The target is a bacterial Knr4/Smi1-like domain-containing protein.

Target sequence: MKQFLDQLAVPHGDWTALFSACLGKMMCVQQACAEYVVKNEDWNIDLGRGVIFFGMREYPIQFIGSESKSSGTWLWGWENINHFPDEIIRLANETKACGEEWHLEALTAAEFDLNDIYNGHNLSIVTCGLADGYAYYRCPHNGGAFFVGLSDVPDAVFDPVDFSRFISTVSQCIQQFDVDHRLLVEGFLRWNQTPYEWHGSRITAHFTQDLIIAFEDVDGSQRISAMRSV

Starting minibinder: GFKTVRAKVDFDKDHEKFPAFFAALEALLDEGLEAFTEPVEAYEVRFDYADGFTIEAFFIDADGEEELLAELEQTPRR

A model of the two together, with the target as the first chain:
């Protein structure tokens, strides 16, 4: 959701800031997608029809991009080397337009080397994080993997999370990723429509009960030191 | 009391243990209030970055006594 980013004053040209602002949302969305969409079913895809199947359930897709095992590179779906219909690459094209506006090379260069920062998961997190009503899925194959956005999934996939899910998800995000902790928290709270305010170096977030999120300077970065209920 | 959830993990070797810890943390936060017979004053989750990464979750009772509910301790990343 591009508007919530303007309210956060996410700096243009800063991949880590944008990724951090999207991450809390997408961790929750992906967990709910696993529960309500994927379940225990294997995937099956028909790129010509633009749909993915999980058992008998069918969902429209958007082709985000692909990872090549042999070259170790990412290729964005807007390059469209397989000549898919324009509708199937719409989300990829919208992401490119955002990248041009935000001056982000990772969103505007068609092909580049994979690494721990720029990969299919992280690029899909931003692609779907900027959009409304999308989860993503990694479709592995012998030559690598391709990544698709899913729409028309159950509304429950995008439900706001409670106090406990927020704490566990923030904790998991900072364990798993090197991110801007302020933008992680503020982006997540705003997506979740949880009212909050700053008091010095602390956020008070108004879930069913108040949550105090304390930040401290750690090696020149603001990092979360504690989250406390009241 | 509680059964404390503990995880000591090597980041490079134990990646599958992380989701189970966070699911257990969420469940403890959801169920902790209902599991205690006495009023809970607060829950607090603390983070330490000095030597790898540590998460500690505490229940704090009305007397200010802390009880450790969950702990993750991760070795420094390479």
């Amino acid at each position: 959701m591009k508007q919530f980013l303007d309210q956060l004053a996410v700096p243009h040209g800063d991949w880590t800031a944008l990724f951090s602002a999207c991450l809390g949302k997408m961790m929750c969305v992906q967990q709910a997608c696993a529960e309500y969409v994927v379940k225990n079913e294997d995937w099956n895809i028909d790129l010509g029809r633009g749909v993915i199947f999980f058992g008998m359930r069918e969902y429209p897709i958007q082709f985000i991009g692909s990872e090549s095992k042999s070259s170790g590179t990412w290729l964005w779906g807007w390059e469209n080397i397989n000549h898919f219909p324009d509708e199937i690459i719409r989300l990829a094209n919208e992401t490119k337009a955002c990248g041009e506006e935000w001056h982000l090379e990772a969103l505007t260069a068609a092909e580049f080397d994979l690494n721990d920062i720029y990969n299919g998961h992280n690029l899909s997190i931003v692609t779907c994080g900027l959009a409304d009503g999308y989860a993503y899925y990694r479709c592995p194959h012998n030559g690598g993997a391709f990544f698709v956005g899913l729409s028309d999934v159950p509304d429950a996939v995008f439900d706001p999370v409670d106090f406990s899910r927020f704490i566990s998800t923030v904790s998991q995000c900072i364990q798993q990723f090197d991110v801007d902790h302020r933008l992680l928290v503020e982006g997540f709270l705003r997506w979740n429509q949880t009212p909050y305010e700053w008091h010095g170096s602390r956020i008070t977030a108004h879930f069913t009960q108040d949550l105090i999120i304390a930040f401290e300077d750690v090696d020149g970065s603001q990092r979360i030191s504690a989250m406390r209920s009241v | 009391g509680f059964k404390t959830v503990r995880a000591k993990v090597d980041f490079d070797k134990d990646h599958e243990k992380f989701p189970a810890f966070f699911a257990a943390l969420e469940a403890l936060l959801d169920e902790g209030l209902e599991a205690f017979t006495e009023p809970v004053e607060a829950y607090e989750v603390r983070f330490d970055y000095a030597d790898g990464f540590t998460i500690e979750a505490f229940f704090i009772d009305a007397d200010g006594e802390e009880e450790l509910l969950a702990e993750l301790e991760q070795t420094p990343r390479r």

All structures and outcomes described here are computed predictions of the interface, and none has been checked by experiment.

The first step applies Glu44→Asp + Ile55→Glu to the binder, and the modelled interface deteriorates. Glu44, on the binder's second strand, forms a salt bridge with target Arg228; the shorter aspartate still touches the arginine but loses the bridge. On the third strand, Glu55 gains a hydrogen bond to target Ser171, while binder Val45 loses contact with target Ile167. Both the missing bridge and a new charge near nonpolar packing could be costly. The starting design remains the current lead.

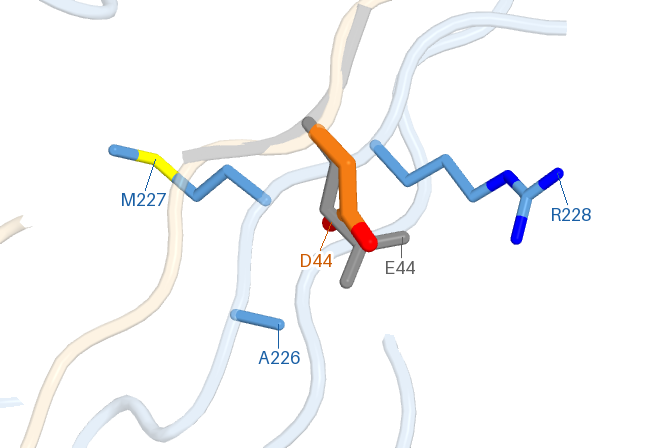
Glu44→Asp, with the old side chain in gray, the new one in orange, and target Ala226, Met227 and Arg228 in blue. The close-ups each come from a single predicted structure, whose polar contacts are dashed; the discussion ignores those that don't recur across predictions.

Ala42→Tyr + Tyr49→Leu is predicted to impair binding. Binder position 42 rests against target Arg228 with either side chain. Tyr49, however, reaches from a loop to target His181, Val218, Arg223 and Ile224, and hydrogen-bonds to the Ile224 backbone. Leucine, shorter and without a hydroxyl, only grazes His181 and Arg223. That is the likelier source of the loss, which new contacts elsewhere do not offset.

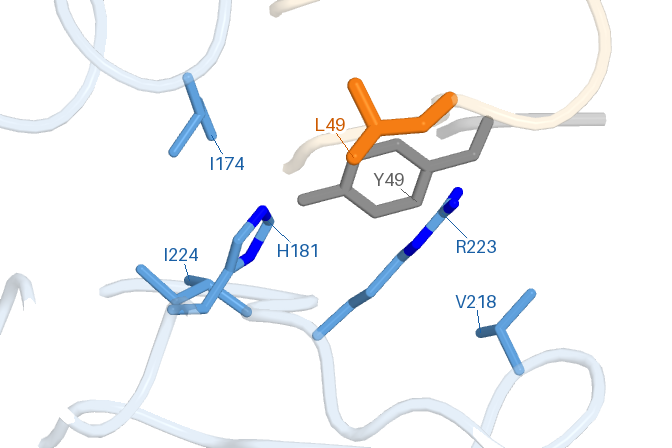
Tyr49→Leu beside target His181, Val218, Arg223 and Ile224.

Phe18→Ala + Phe53→Leu is computed to be favorable. Alanine gives up the binder loop's contact with target Gln175, while Leu53 on the third strand keeps the ring's contacts with target Ile174 and Gln175. Nearby, binder Ile55 now settles against target Ser171. Less bulk may let the strand sit closer, though neither edit can be credited alone. Both are carried forward in the current lead.

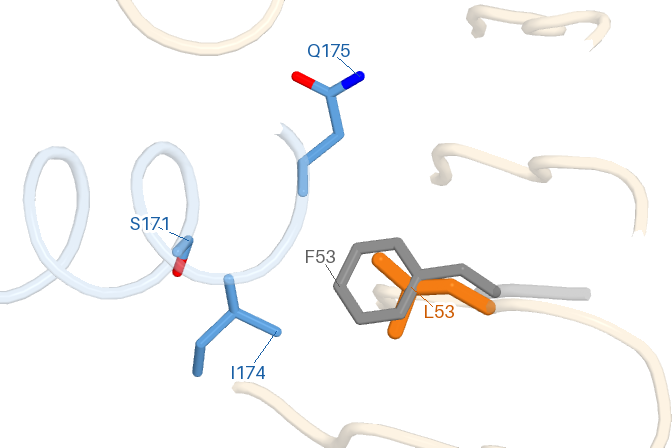
Phe53→Leu with target Ser171, Ile174 and Gln175.

Tyr43→Val leaves the prediction essentially unchanged. This second-strand residue hydrogen-bonds to target Ser229 through its backbone, so the pairing survives the swap. Valine adds a contact with target Phe163, and binder Lys17 meets target Gln176, but these bring no clear advantage and the edit is not kept.

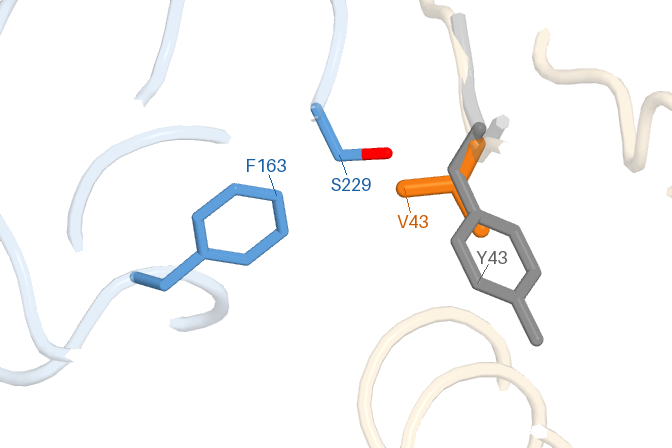
Tyr43→Val next to target Phe163 and Ser229.

Leu25→Phe + Phe47→Tyr is predicted to be tolerated, without a gain. Binder Phe47 lies between a target helix and strand, touching Ser171, Ile174, Ile224, Ser225 and Met227. Tyrosine preserves all of this, adding contact with target Ala226 and a hydrogen bond to Ser171. On the binder helix, Phe25 reaches target Ile167 as binder Val45 loses it, so the packing may simply be redistributed. The current lead stands.

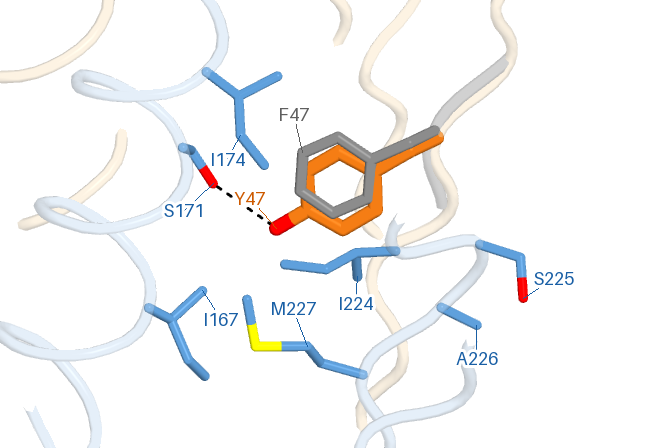
Phe47→Tyr among target Ser171, Ile174, Ile224, Ser225 and Met227.

With Val5→Ile, the modelled interface is no better or worse. Neither side chain at this position on the binder's first strand makes a lasting contact with the target, so the extra carbon apparently has nothing to offer the interface. Valine stays.

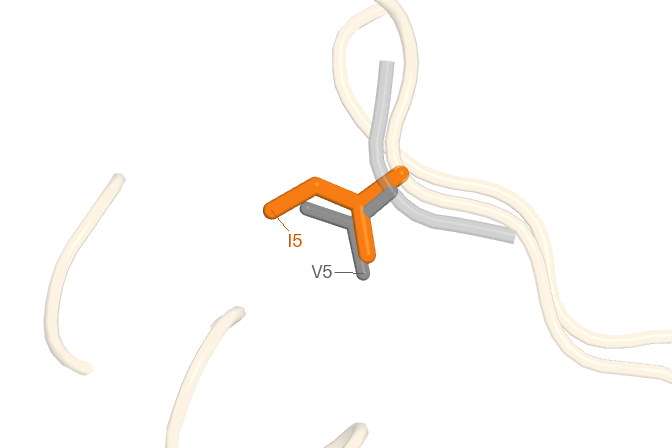
Val5→Ile, with no target residue close enough to be drawn.

Val40→Gly gives a predicted gain. The contacts do not explain it, since neither residue steadily touches the target. The position lies in the loop leading into the binder's second strand, and glycine's wider range of backbone angles might ease that approach, but this is conjecture. Gly40 joins the current lead.

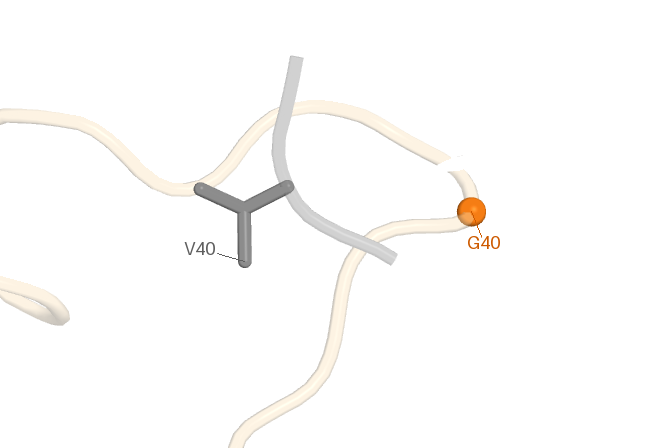
Val40→Gly, with the old binder laid onto the new pose and no target residue near enough to show.

Asp30→Tyr + Phe47→Asn is predicted to be severely damaging. Asn47 keeps the backbone pairing with target Ser225 and hydrogen-bonds to the backbone of target Ile224, but the ring's packing is gone. On the binder helix, position 30 trades its hydrogen bonding to target Ser164 for contacts with Ile167, Ser168 and Ser171. The pose shifts, and binder Phe22 and Leu25 lose packing against the target helix. Either edit could be responsible, and the new hydrogen bonds do not compensate.

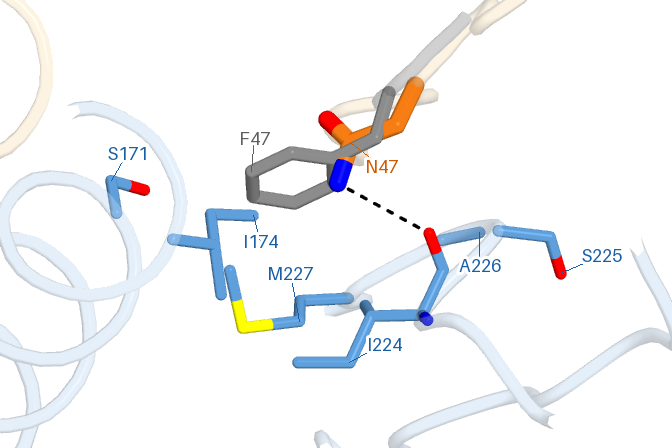
Phe47→Asn with target Ser171, Ile174, Ile224, Ser225 and Met227.

The next step, Leu25→Pro + Phe47→Ile, produces a large predicted loss. Ile47 retains target Ile174, Ile224 and the backbone bond to Ser225, but no longer reaches Ser171 or Met227. The binder adopts a different pose, with position 25 moving from target Ser168 to Gln172, Gln175 and Gln176. Proline lacks the amide hydrogen a helix relies on, so helix distortion may compound the loss of the ring. Neither edit is retained.

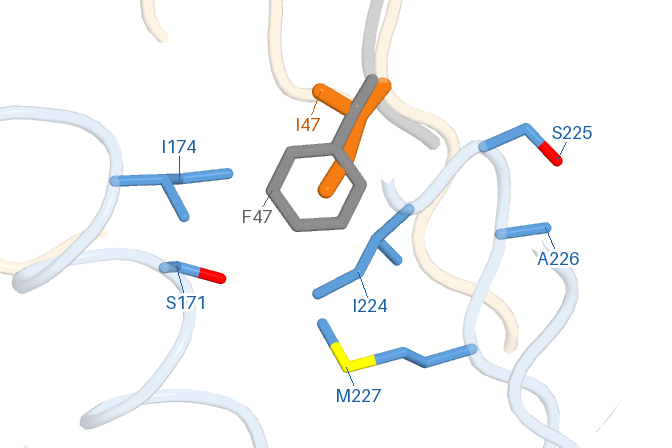
Phe47→Ile amid target Ser171, Ile174, Ile224, Ser225 and Met227.

For Glu26→Leu + Asp30→Thr, the modelled interface deteriorates sharply. Both acidic residues of the binder helix sit near target Asp162, so removing them might seem to relieve repulsion. Yet Glu26 also forms a salt bridge with target Arg165, and Asp30 hydrogen-bonds to target Ser164. Their replacements lie further along the target helix, at Ser171 and Ile167 respectively, and binder Phe22 and Leu25 again lose packing. The acidic pair probably keeps the helices in register, and it stays in the current lead.

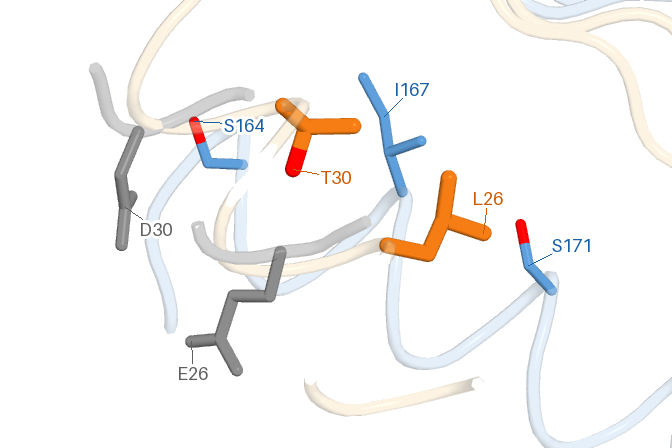
Glu26→Leu + Asp30→Thr near target Ser164, Ile167 and Ser171, with the old binder laid onto the new pose.

Phe11→Pro + Tyr43→Val is predicted to improve binding. Val43 again adds target Phe163 while keeping its backbone bonds to Ser229. Pro11, in a binder loop, drops a glancing contact with target Gln175 and Gln176. Elsewhere, binder Phe22 gains a backbone hydrogen bond to target Ser168, and binder Arg77 leaves target Phe177. Because Val43 alone was neutral in an earlier background, the benefit may come from proline stiffening the loop or from the combination. Both edits enter the current lead.

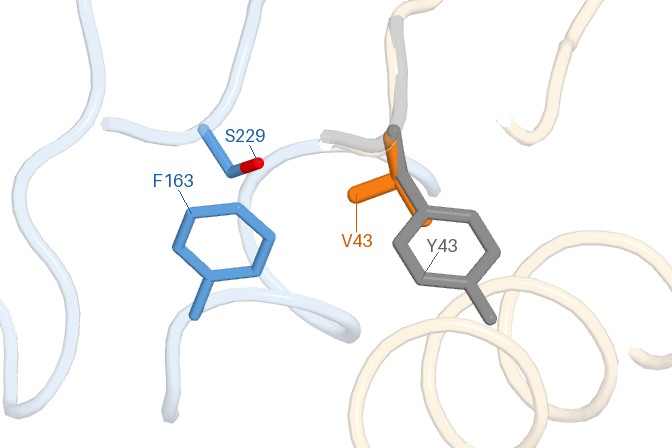
Tyr43→Val shown with target Phe163 and Ser229.

Phe36→Met + Glu41→Met is computed to be neutral. Both lie in the binder loop beside the target's terminal Ser229. Met36 makes firmer contact with that serine than phenylalanine does, while position 41 only brushes it either way. A little more packing at this edge seems to count for little, and the pair is not adopted.

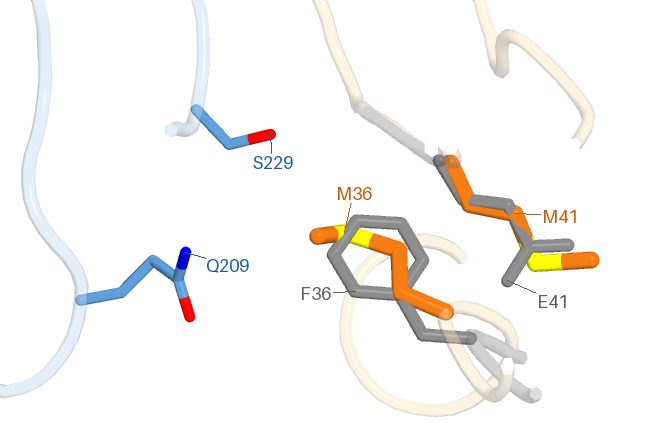
Phe36→Met + Glu41→Met near target Gln209 and Ser229.

Ala23→Lys + Phe36→Ala makes no appreciable difference to predicted binding. Position 23 on the binder helix has no stable target partner before or after, and Ala36 gives up only faint contacts with target Gln209 and Ser229. Taken with the methionine variant, this suggests that side-chain size at 36 matters little. The current lead is unchanged.

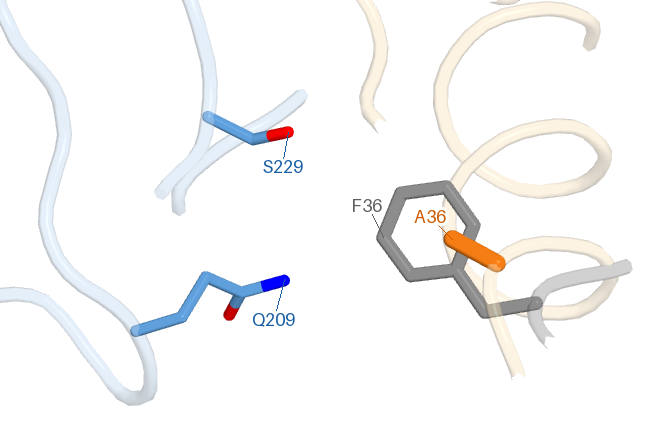
Phe36→Ala with target Gln209 and Ser229.

Glu44→Arg is predicted to be tolerated, though it does not displace the current lead. The charge reversal removes the salt bridge to target Arg228 and the contact with target Ala226, yet Arg44 still lies along Arg228. The bridge therefore looks dispensable. By inference, the loss in the first step owes more to binder Glu55, or to aspartate's short reach, than to the broken ion pair.

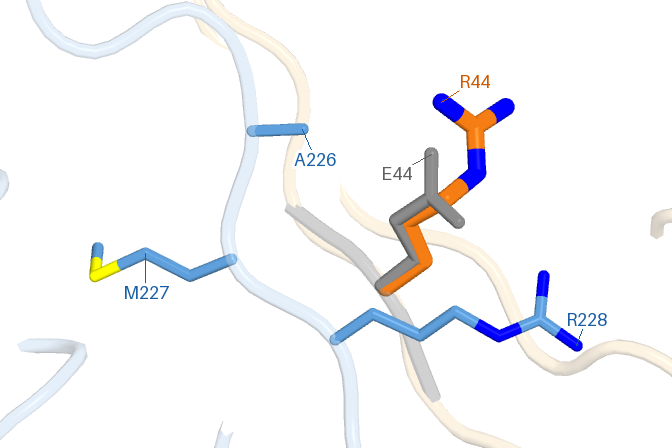
Glu44→Arg alongside target Ala226, Met227 and Arg228.

Leu29→Arg + Glu41→Gly is computed to be strongly unfavorable. Leu29 on the binder helix fits against target Ser164 and Ile167, whereas arginine only skims Phe163 and Ser164; binder Glu26 also comes away from Ser164. Gly41 loses just a marginal contact with target Ser229. A long, charged side chain at a nonpolar contact is the likelier cause, although extra loop flexibility cannot be excluded. Both edits are dropped.

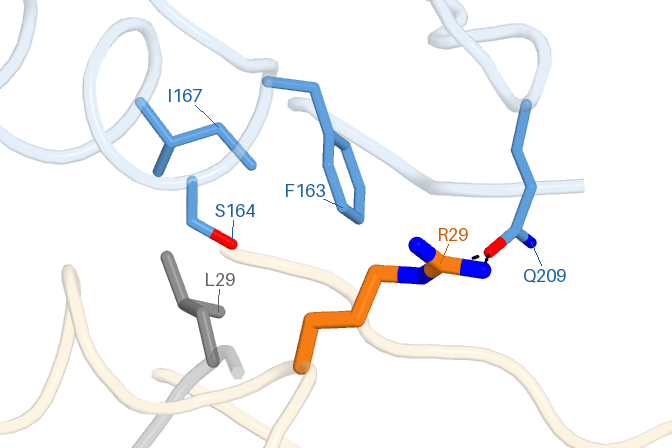
Leu29→Arg beside target Phe163, Ser164, Ile167 and Gln209.

After Leu33→Ile + Arg46→Asn, the modelled interface holds about level. Ile33 on the binder helix keeps target Phe163 but loses Gln209. On the second strand, position 46 scarcely meets target Ser225 and Ala226 with either side chain, and binder Glu44 slips off Ala226. These contacts appear peripheral, and the current lead stays as it is.

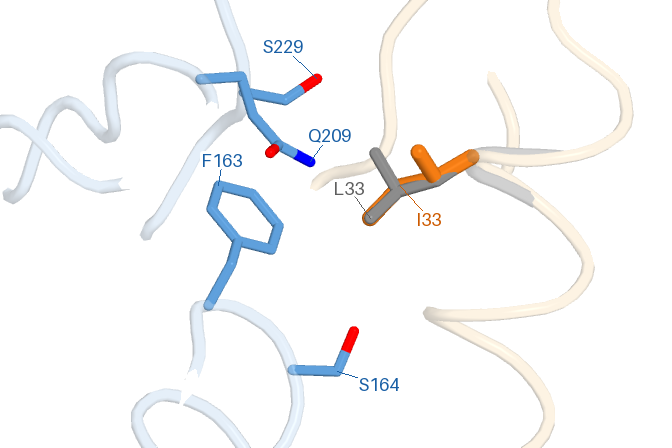
Leu33→Ile with target Phe163, Ser164, Gln209 and Ser229.

Phe22→Gln + Ile60→Gln yields neither a predicted gain nor a loss. Binder Phe22 spreads over target Ser171, Gln172 and Gln175; glutamine keeps Gln172 and both touches and hydrogen-bonds to Ser168. On the third strand, Gln60 adds a hydrogen bond to target Arg228, while binder Gln74 loses its bond to Gln175 and binder Ala18 comes against target Gln175 and Gln176. The exchanges may roughly cancel, and the edits are not carried forward.

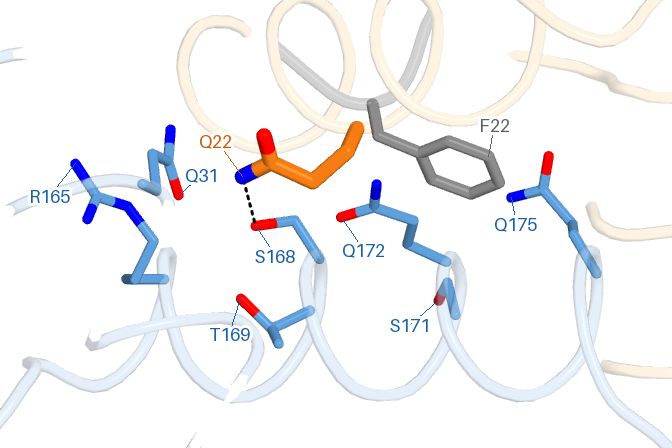
Phe22→Gln facing target Ser168, Ser171, Gln172 and Gln175.

The best design overall carries Phe11→Pro + Phe18→Ala + Val40→Gly + Tyr43→Val + Phe53→Leu. Its interface is modelled with confidence and is predicted to be far better than that of the starting design.

Its sequence: GFKTVRAKVDPDKDHEKAPAFFAALEALLDEGLEAFTEPGEAVEVRFDYADGLTIEAFFIDADGEEELLAELEQTPRR

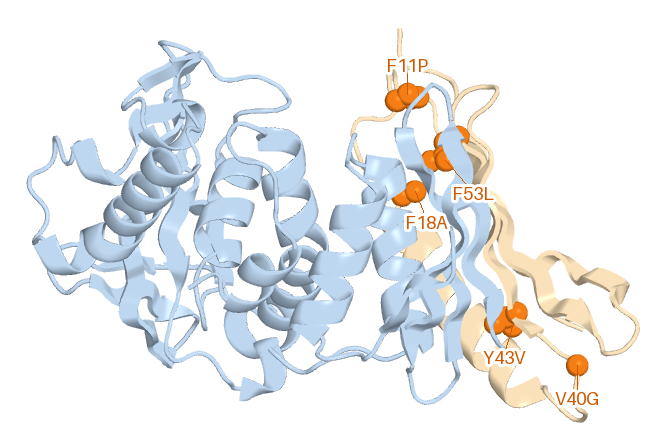
The whole final complex, with the target in pale blue, the binder in pale orange, and side chains that differ from the start as orange spheres.

Against this target, the predictions favor a binder that pairs a strand with the target's terminal strand and lays a helix along the neighboring target helix. Binder positions 43, 45 and 47 supply backbone hydrogen bonds to target Ser229, Met227 and Ser225. An aromatic ring, phenylalanine or tyrosine, appears to suit position 47, where it spans target Ile174, Ile224 and Met227, and tyrosine suits 49, where it reaches target His181 and the Ile224 backbone. On the binder helix, the favored arrangement is a nonpolar Leu29 against target Ile167, with Glu26 and Asp30 engaging target Arg165 and Ser164. These preferences are inferred from paired edits, so each residue's share is uncertain.

Around that core, the predictions favor less bulk at binder positions 18 and 53 together, glycine at 40, and proline at 11 combined with valine at 43. Positions 5, 22, 23, 33, 36, 46 and 60 accept the substitutions tried, and 44 need not be acidic. The changes to avoid, judging by the predicted losses, are replacing the rings at 47 or 49 with smaller side chains, removing the acidic pair at 26 and 30, placing proline in the helix, and introducing charge at 29 or, less certainly, 55.